Side-chain changes in a minibinder against a bacterial EndoU nuclease

The target is a bacterial EndoU nuclease domain-containing protein from Bacillota.

Target sequence: MVHNADYSTVVTPDMENKILEGERVGSSNRIKGGHSPKINDANPKYSVEVQQTFPDGTKKIKFITEFPDGNVSKIKTSTIFPDNWSDAKIIDSIKQVGDGVPIGKRIADNSYLYRDIIDGVQIEVIKQGNNVIAGYPTGGGTTGLPTGFTSK

Starting binder sequence: MDEFLKGIYKKMKAEGADPEVLKPIQKIVEKILKKNPNLEKEHFKILSQIDKLLKKEISDPKEKDKQLEIIHRPLAKEHMKLHRKALAEKEKQ

In silico complex, binder last:
């Protein structure tokens, strides 16, 4: 699939890593992000327990991972994209959702919420300006706003 | 298995695990491993049950985080080692 270079929404390499693999929070053992289907129990980087499989093919999971310093993360709860979604498809879909019309605003950090369905998967994207700060599948059927967001 | 677990519990006690918290954790581990003694396969279930117990039993957030780290860390590290070993053995097949 050829990447569409016309997106206004920006996903930096660091943000791609956060969305796909998860990012360690500072020096703590907590993780933010981690939505790639590569987060599974066959991947030696992770240990994973599937909590729920949703009709759209996304899954709610709990996982742990080992950091380069040898520490192991706290348990992270996350929803991952369907198994057949490539990294490129995930990131392109997030950019596509982010180029839509925002449905909410969080005043605390001046960010905007976007939500849309791409190939049957409901995706939420949060941006500051054109820069993505979060992108994840919802598991489907979400109609409300996350904490801190008000309607736009 | 028993000798290994005794070593882990001794380490937890030495680092400050609360005996009132450690006792029910030992029972959880024993119950799960009695059903299936394969620690590698059951270890994530053990970690999840410990997490649930600590969130339920300790209301002070600071003390909860302390006990979670003391108890969870050595079990989680051993689980990751066992998990990677099991995956490496599977690749040889």
């Amino acid at each position: 699939m050829v990447h569409n270079a016309d997106y206004s929404t920006v996903v930096t390499p660091d943000m791609e890593n956060k969305i796909l693999e998860g990012e360690r929070v500072g020096s703590s053992n907590r993780i933010k992000g981690g939505h790639s289907p590569k987060i599974n129990d066959a991947n030696p980087k992770y240990s994973v327990e599937v909590q729920q499989t949703f009709p759209d093919g996304t899954k709610k999971i709990k996982f742990i991972t080992e950091f380069p310093d040898g520490n192991v993360s706290k348990i992270k709860t996350s929803t991952i994209f369907p198994d057949n979604w490539s990294d490129a498809k995930i990131i392109d879909s997030i950019k596509q959702v982010g180029d839509g019309v925002p449905i909410g605003k969080r005043i605390a950090d001046n960010s905007y919420l976007y939500r849309d369905i791409i190939d049957g998967v409901q995706i939420e994207v949060i941006k500051q300006g054109n820069n993505v700060i979060a992108g994840y599948p919802t598991g489907g059927g979400t109609t409300g706003l996350p904490t801190g967001f008000t309607s736009k | 298995m028993d000798e290994f677990l005794k070593g882990i519990y001794k380490k937890m006690k030495a680092e400050g695990a609360d005996p009132e918290v450690l006792k029910p954790i030992q029972k959880i581990v024993e119950k799960i491993l009695k059903k299936n003694p394969n620690l590698e396969k059951e270890h994530f279930k053990i970690l999840s049950q410990i997490d649930k117990l600590l969130k339920k039993e300790i209301s002070d957030p600071k003390e909860k985080d302390k006990q979670l780290e003391i108890i969870h860390r050595p079990l989680a590290k051993e689980h990751m080692k066992l998990h990677r070993k099991a995956l490496a053995e599977k690749e040889k097949q």

All structures and effects on binding described here are computed, reflecting a prediction model's judgment of the interface, and none is measured.

1. What happens when E69S + R84E changes two charged residues in the binder's fourth helix? Result: The variant ranks about the same, and the starting design remains the baseline. Ser69 gives up the hydrogen bond to target Asn29. Binder Arg84 had a bond to the target's Pro44 backbone and a salt bridge with its Glu66, whereas Glu84 puts a like charge beside Glu66. A new salt bridge from binder Asp65 to target Lys74 may offset these losses.

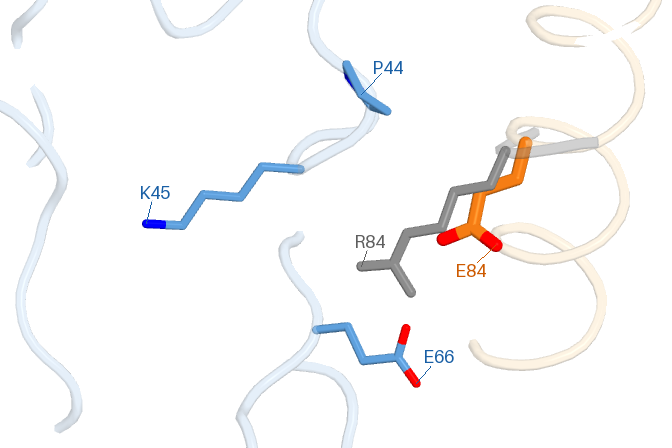
R84E is shown with target Pro44, Lys45 and Glu66, with the old side chain gray, the new one orange and target residues blue. Throughout, dashed lines are the polar contacts of just the one model drawn; only those that persist from model to model count as bonds in the text.

2. How does L47M, in the third helix, affect the design? Result: It gives a better predicted binder and becomes the baseline. Leu47 only grazes target Ile64 and Ile75, while Met47 settles against Ile75. Methionine is unbranched and flexible, which probably lets it reach this hydrophobic surface more easily.

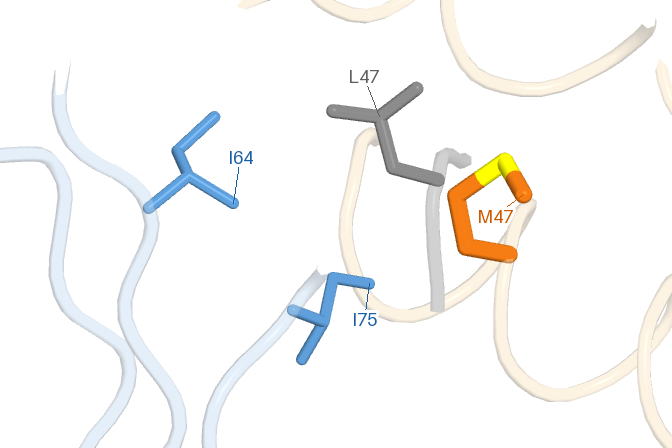
L47M is shown with target Ile64 and Ile75.

3. What does H72F + R84L do in the fourth helix? Result: The pair ranks far worse and is dropped. His72 rests against target Lys74, but Phe72 finds no lasting contact. Leu84 touches target Pro44 but cannot reproduce arginine's hydrogen bond there or its salt bridge with Glu66. Since the first variant tolerates losing Arg84, H72F is the likelier cause, though neither mutation is tested alone.

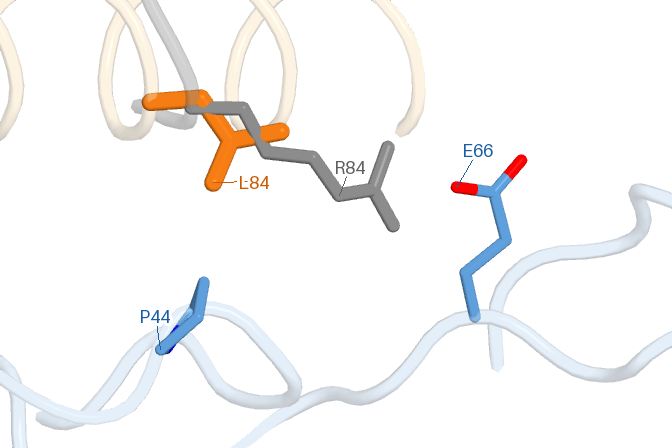
R84L is shown with target Pro44 and Glu66.

4. Does L87W, near the end of the fourth helix, help or hurt? Result: It is expected to hurt, so Leu87 stays. Tryptophan keeps leucine's packing against target Ala42 and Pro44 and adds a hydrogen bond to the Asp41 backbone. Meanwhile, binder His83 loses its own bond and packing with Asp41, suggesting that the large ring gains its contact at a neighbor's expense.

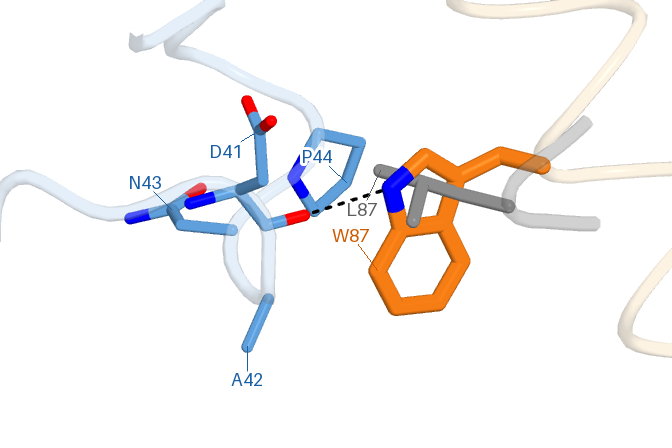
L87W is shown with target Asp41, Ala42, Asn43 and Pro44.

5. How does the fourth helix respond to E69Y? Result: Predicted binding is essentially unchanged, and Glu69 is retained. Tyrosine preserves the hydrogen bond to target Asn29, lies against Asn29 and Lys74, and bonds to the Val72 backbone. Binder Met80, however, trades its packing on target Val72 for Tyr46. A richer set of contacts at one position need not improve the whole interface.

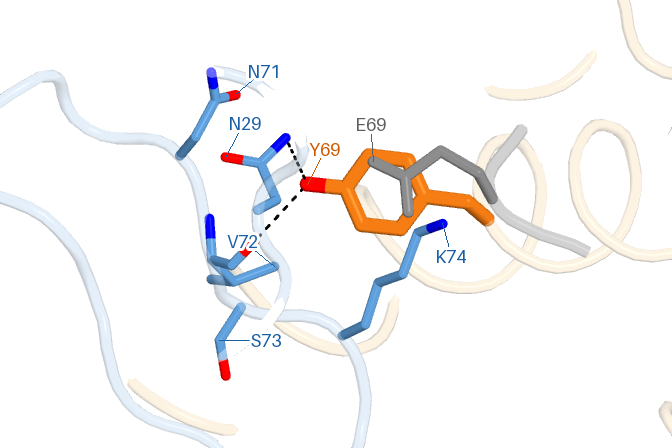
E69Y is shown with target Asn29, Val72 and Lys74.

6. What follows from F44V in the third helix? Result: The mutation is expected to reduce affinity and is not kept. Binder Phe44 spreads across the target's strands, touching Ser47, Val48, Glu49, Lys62, Phe63 and Ile64, as well as Ile75 in a loop. Valine reaches only Glu49 and Lys62. It is still hydrophobic, but seems too small to cover this surface.

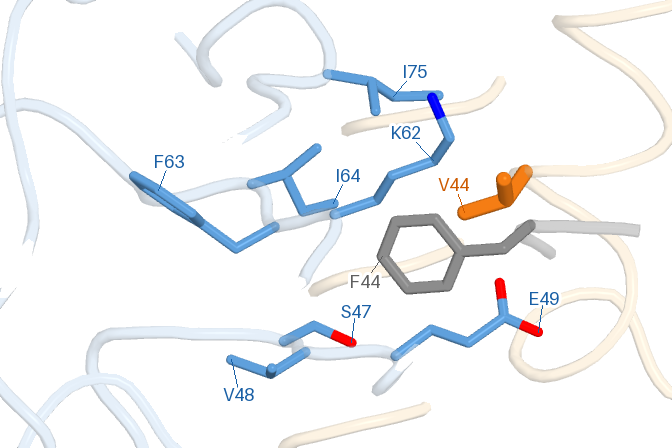
F44V is shown with target Ser47 to Glu49, Lys62 to Ile64, and Ile75.

7. What if F44L + M47F moves the aromatic ring a turn along the third helix? Result: This is a poorer predicted binder, and the baseline stands. Leu44 holds on to target Val48, Glu49 and Ile75 but loses Ser47 and the stretch from Lys62 to Ile64. Phe47 meets target Ile75, as methionine already does. Reduced coverage at position 44 would fit the valine result, although M47F may contribute.

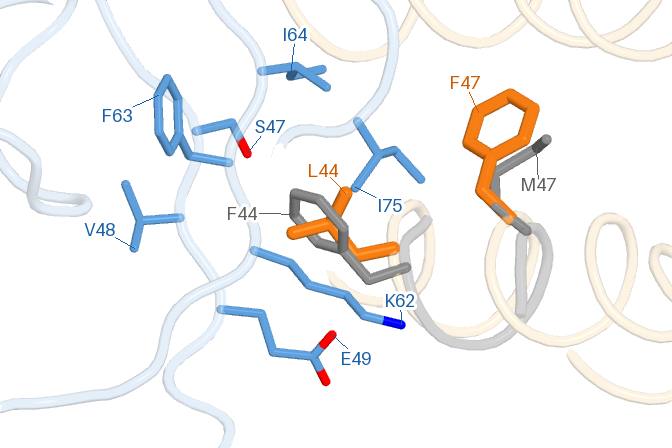
F44L + M47F is shown with target Ser47 to Glu49, Lys62 to Ile64, and Ile75.

8. How does H43F + H83R, replacing histidines in the third and fourth helices, fare? Result: It ranks better, and both mutations enter the baseline. His43 only brushes target Ile64, whereas Phe43 packs against Ile64 and Ile75. Arg83 keeps histidine's hydrogen bonds to the target backbone at Asp41 and Tyr46, adds another at Asn43, and forms a salt bridge with Asp41. A nonpolar ring plausibly suits the isoleucines and a positive charge the acidic loop, but their contributions cannot be separated.

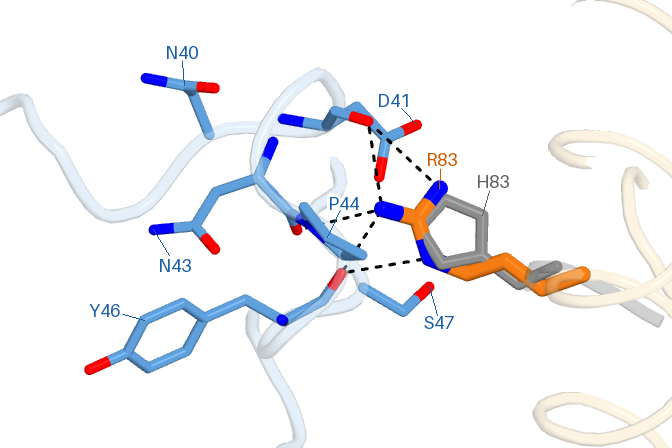
H83R is shown with target Asp41, Asn43, Tyr46 and Ser47.

9. What is the effect of K77I in the fourth helix? Result: The ranking hardly moves, so Lys77 remains. Lysine skims target Gly70, Asn71 and Val72, and isoleucine makes only glancing contact with Val72. Neither side chain appears to contribute much at this edge of the interface.

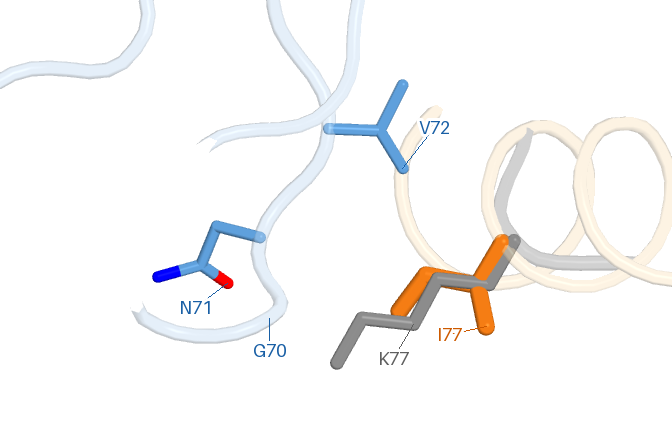
K77I is shown with target Gly70, Asn71 and Val72.

10. Does R83K, in the same helix, change the prediction? Result: It ranks about level with the baseline, which keeps Arg83. Lysine reproduces the backbone hydrogen bonds to target Asp41, Asn43 and Tyr46, along with the Asp41 salt bridge. The loop seems to accept either long, positively charged hydrogen-bond donor.

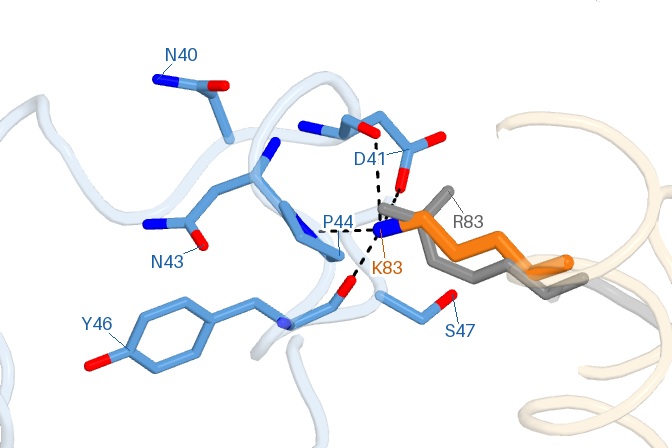
R83K is shown with target Asp41, Asn43, Tyr46 and Ser47.

11. What comes of F44W + R83L, which alters the third and fourth helices together? Result: The variant is a far poorer predicted binder and is set aside. It cannot be placed reliably on the target, so its new contacts are unknown. Leucine lacks the charge and donors that Arg83 offers the target's Asp41 loop, and tryptophan may be too bulky for the site that binder Phe44 fills. Either or both could be responsible.

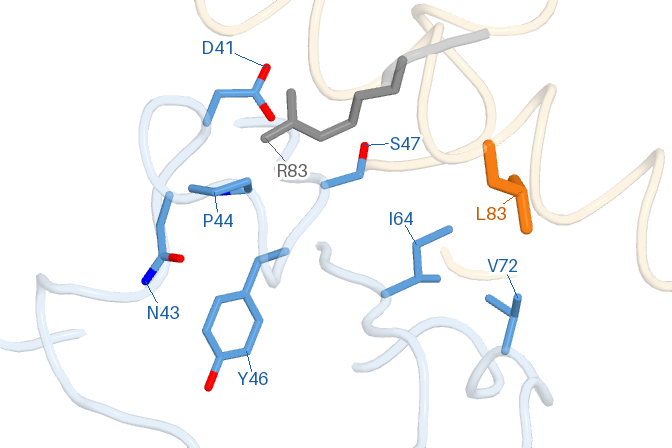
R83L is shown with the variant laid onto the earlier design's pose, near target Asp41, Asn43, Tyr46 and Ser47.

12. How does M80W, in the fourth helix, compare with the baseline? Result: Expected affinity is about the same, and Met80 is kept. Methionine lies against target Ile64, Glu66 and Val72. Tryptophan retains these, extends to Lys45, Tyr46, Ser47 and Thr65, and donates a hydrogen bond to Glu66. There appears to be room for a large ring, but the contacts do not explain why it brings no gain.

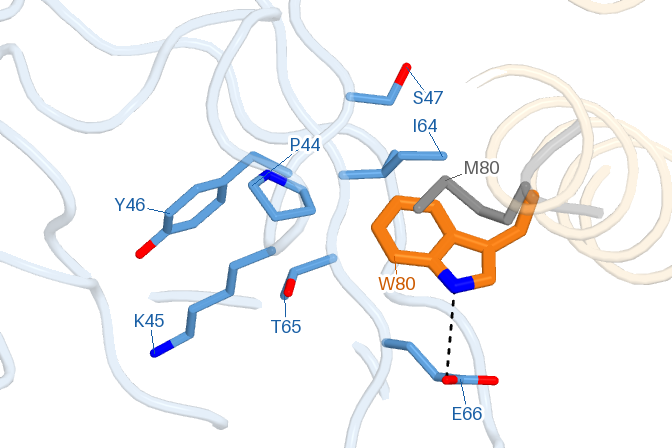
M80W is shown with target Pro44 to Ser47 and Ile64 to Glu66.

13. What happens with K31S + R73Q, in the second and fourth helices? Result: Together they are expected to reduce affinity sharply, and the baseline is unchanged. Binder Lys31 has no persistent target contact, and Arg73 only lightly touches target Asn29 and Asn71. The variant yields no dependable bound arrangement, and those sparse original contacts do not account for the drop.

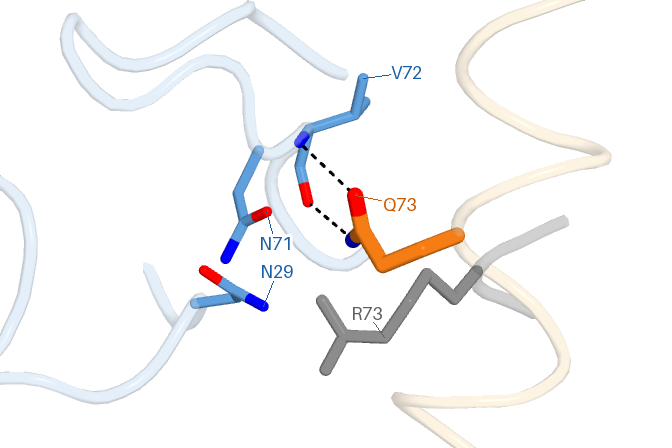
R73Q is shown with target Asn29, Asn71 and Val72.

14. What does R73Q do on its own? Result: It is expected to enhance affinity and joins the baseline. Gln73 replaces arginine's loose contacts with a hydrogen bond to the target's Val72 backbone, and binder Glu69 gains a salt bridge with target Lys74. The shorter, neutral amide may sit more comfortably near that lysine. This points to K31S as the source of the previous drop, perhaps through an effect on the binder's own fold.

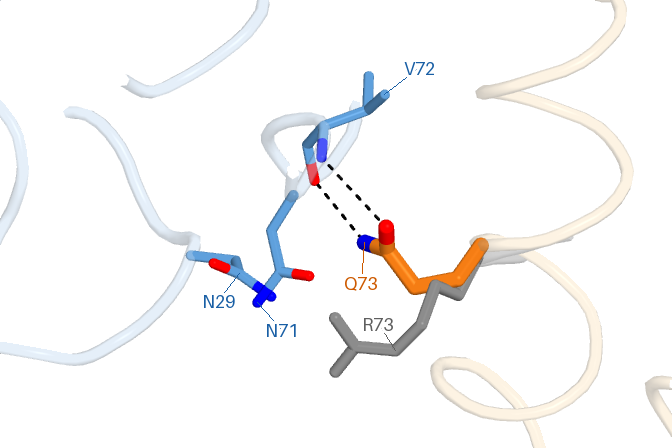
R73Q is shown with target Asn29, Asn71 and Val72.

15. With Gln73 now in the binder, how does R83K rank? Result: Again there is no appreciable difference, and Arg83 stays. Lysine makes the same backbone bonds to target Asp41, Asn43 and Tyr46, and the same salt bridge with Asp41. This supports the idea that charge and reach matter more here than arginine's particular shape.

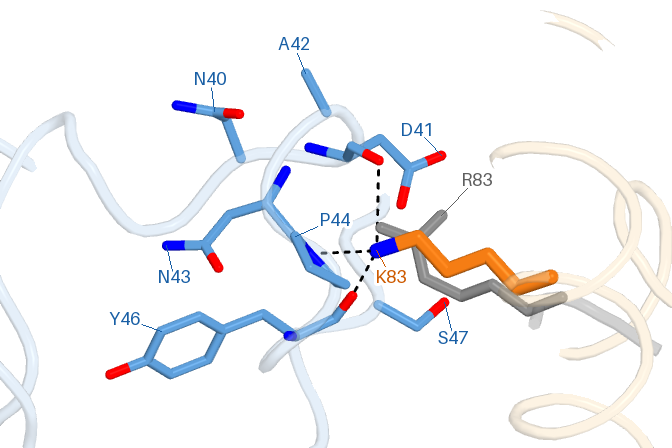
R83K is shown with target Asn40 to Pro44, Tyr46 and Ser47.

16. What is the effect of F44S in the third helix? Result: The design ranks far worse, so Phe44 is retained. Serine forms a hydrogen bond with target Glu49 but surrenders all of the ring's packing. Other binder contacts go too, including Phe43 with target Ile75 and His72 with the target's Ser73 backbone. The penalty exceeds that for valine, suggesting that nonpolar bulk here supports the surrounding interface.

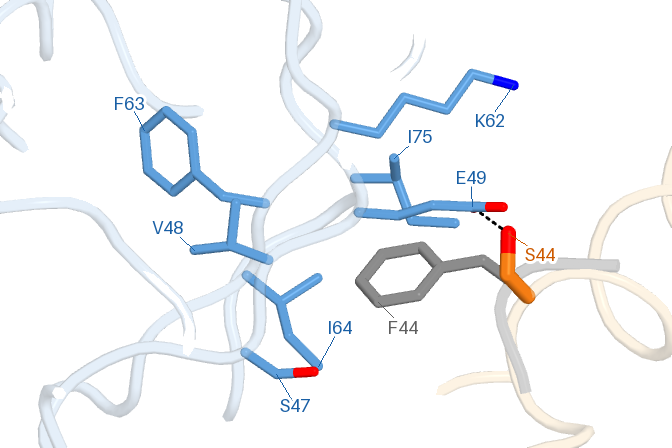
F44S is shown with target Ser47 to Glu49, Lys62 to Ile64, and Ile75.

17. How does F44P + H72F, spanning the third and fourth helices, turn out? Result: The combination is expected to hurt greatly and is not carried forward. The binder shifts on the target, its Pro44 makes no stable contact, and its Phe43 and Met47 lose their hold on the target's isoleucines. Phe72 touches target Ile64 in place of histidine's Ser73 backbone bond and Ile75 packing. Proline may also distort the helix, though the blame cannot be assigned to one mutation.

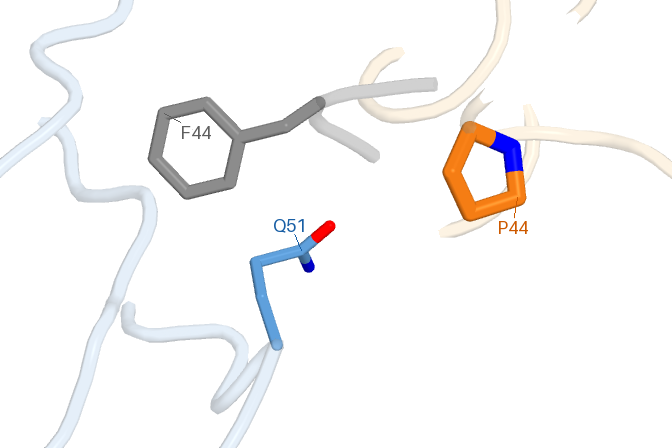
F44P is shown with the old binder laid onto the new pose, near target Gln51.

The best design overall carries H43F + L47M + R73Q + H83R. It ranks far better than the start, and its interface is predicted with confidence.

Final binder sequence: MDEFLKGIYKKMKAEGADPEVLKPIQKIVEKILKKNPNLEKEFFKIMSQIDKLLKKEISDPKEKDKQLEIIHQPLAKEHMKLRRKALAEKEKQ

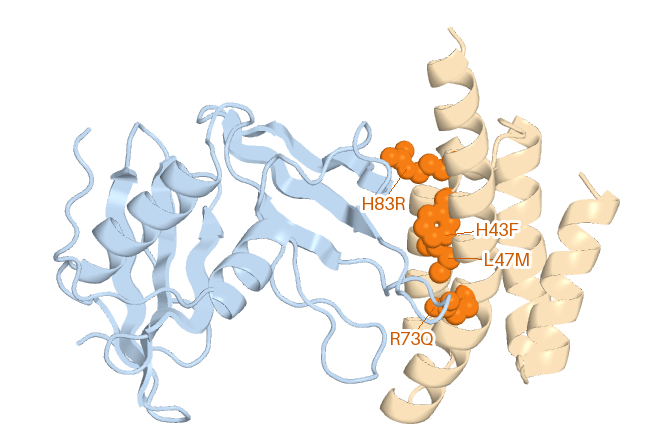
The final complex is shown with the target pale blue, the binder pale orange and side chains that differ from the start as orange spheres.

The predictions favor a hydrophobic face on the binder's third helix. Phe44 covers the target's strands around Val48 and Phe63, Phe43 meets target Ile64 and Ile75, and a flexible Met47 also reaches Ile75.

On the fourth helix, they favor side chains that donate hydrogen bonds to the target's loop backbones. Arginine or lysine at position 83 suits the loop around target Asp41, Gln73 bonds to target Val72, and His72 bonds to target Ser73. Binder Ala76, Met80 and Leu87 supply packing, while His79 bonds to target Ser47. Binder Glu69 and Arg84 pair with target Lys74 and Glu66, although replacing both together makes little difference in the starting design. Positions 69, 77 and 80 accept the substitutions tried without a predicted gain.

The predictions argue against shrinking binder Phe44 or placing tryptophan at position 87. They also suggest caution with H72F, R83L and K31S, each seen only in paired mutations that rank far worse. Extra contacts from a larger side chain are not enough by themselves to make a better predicted binder.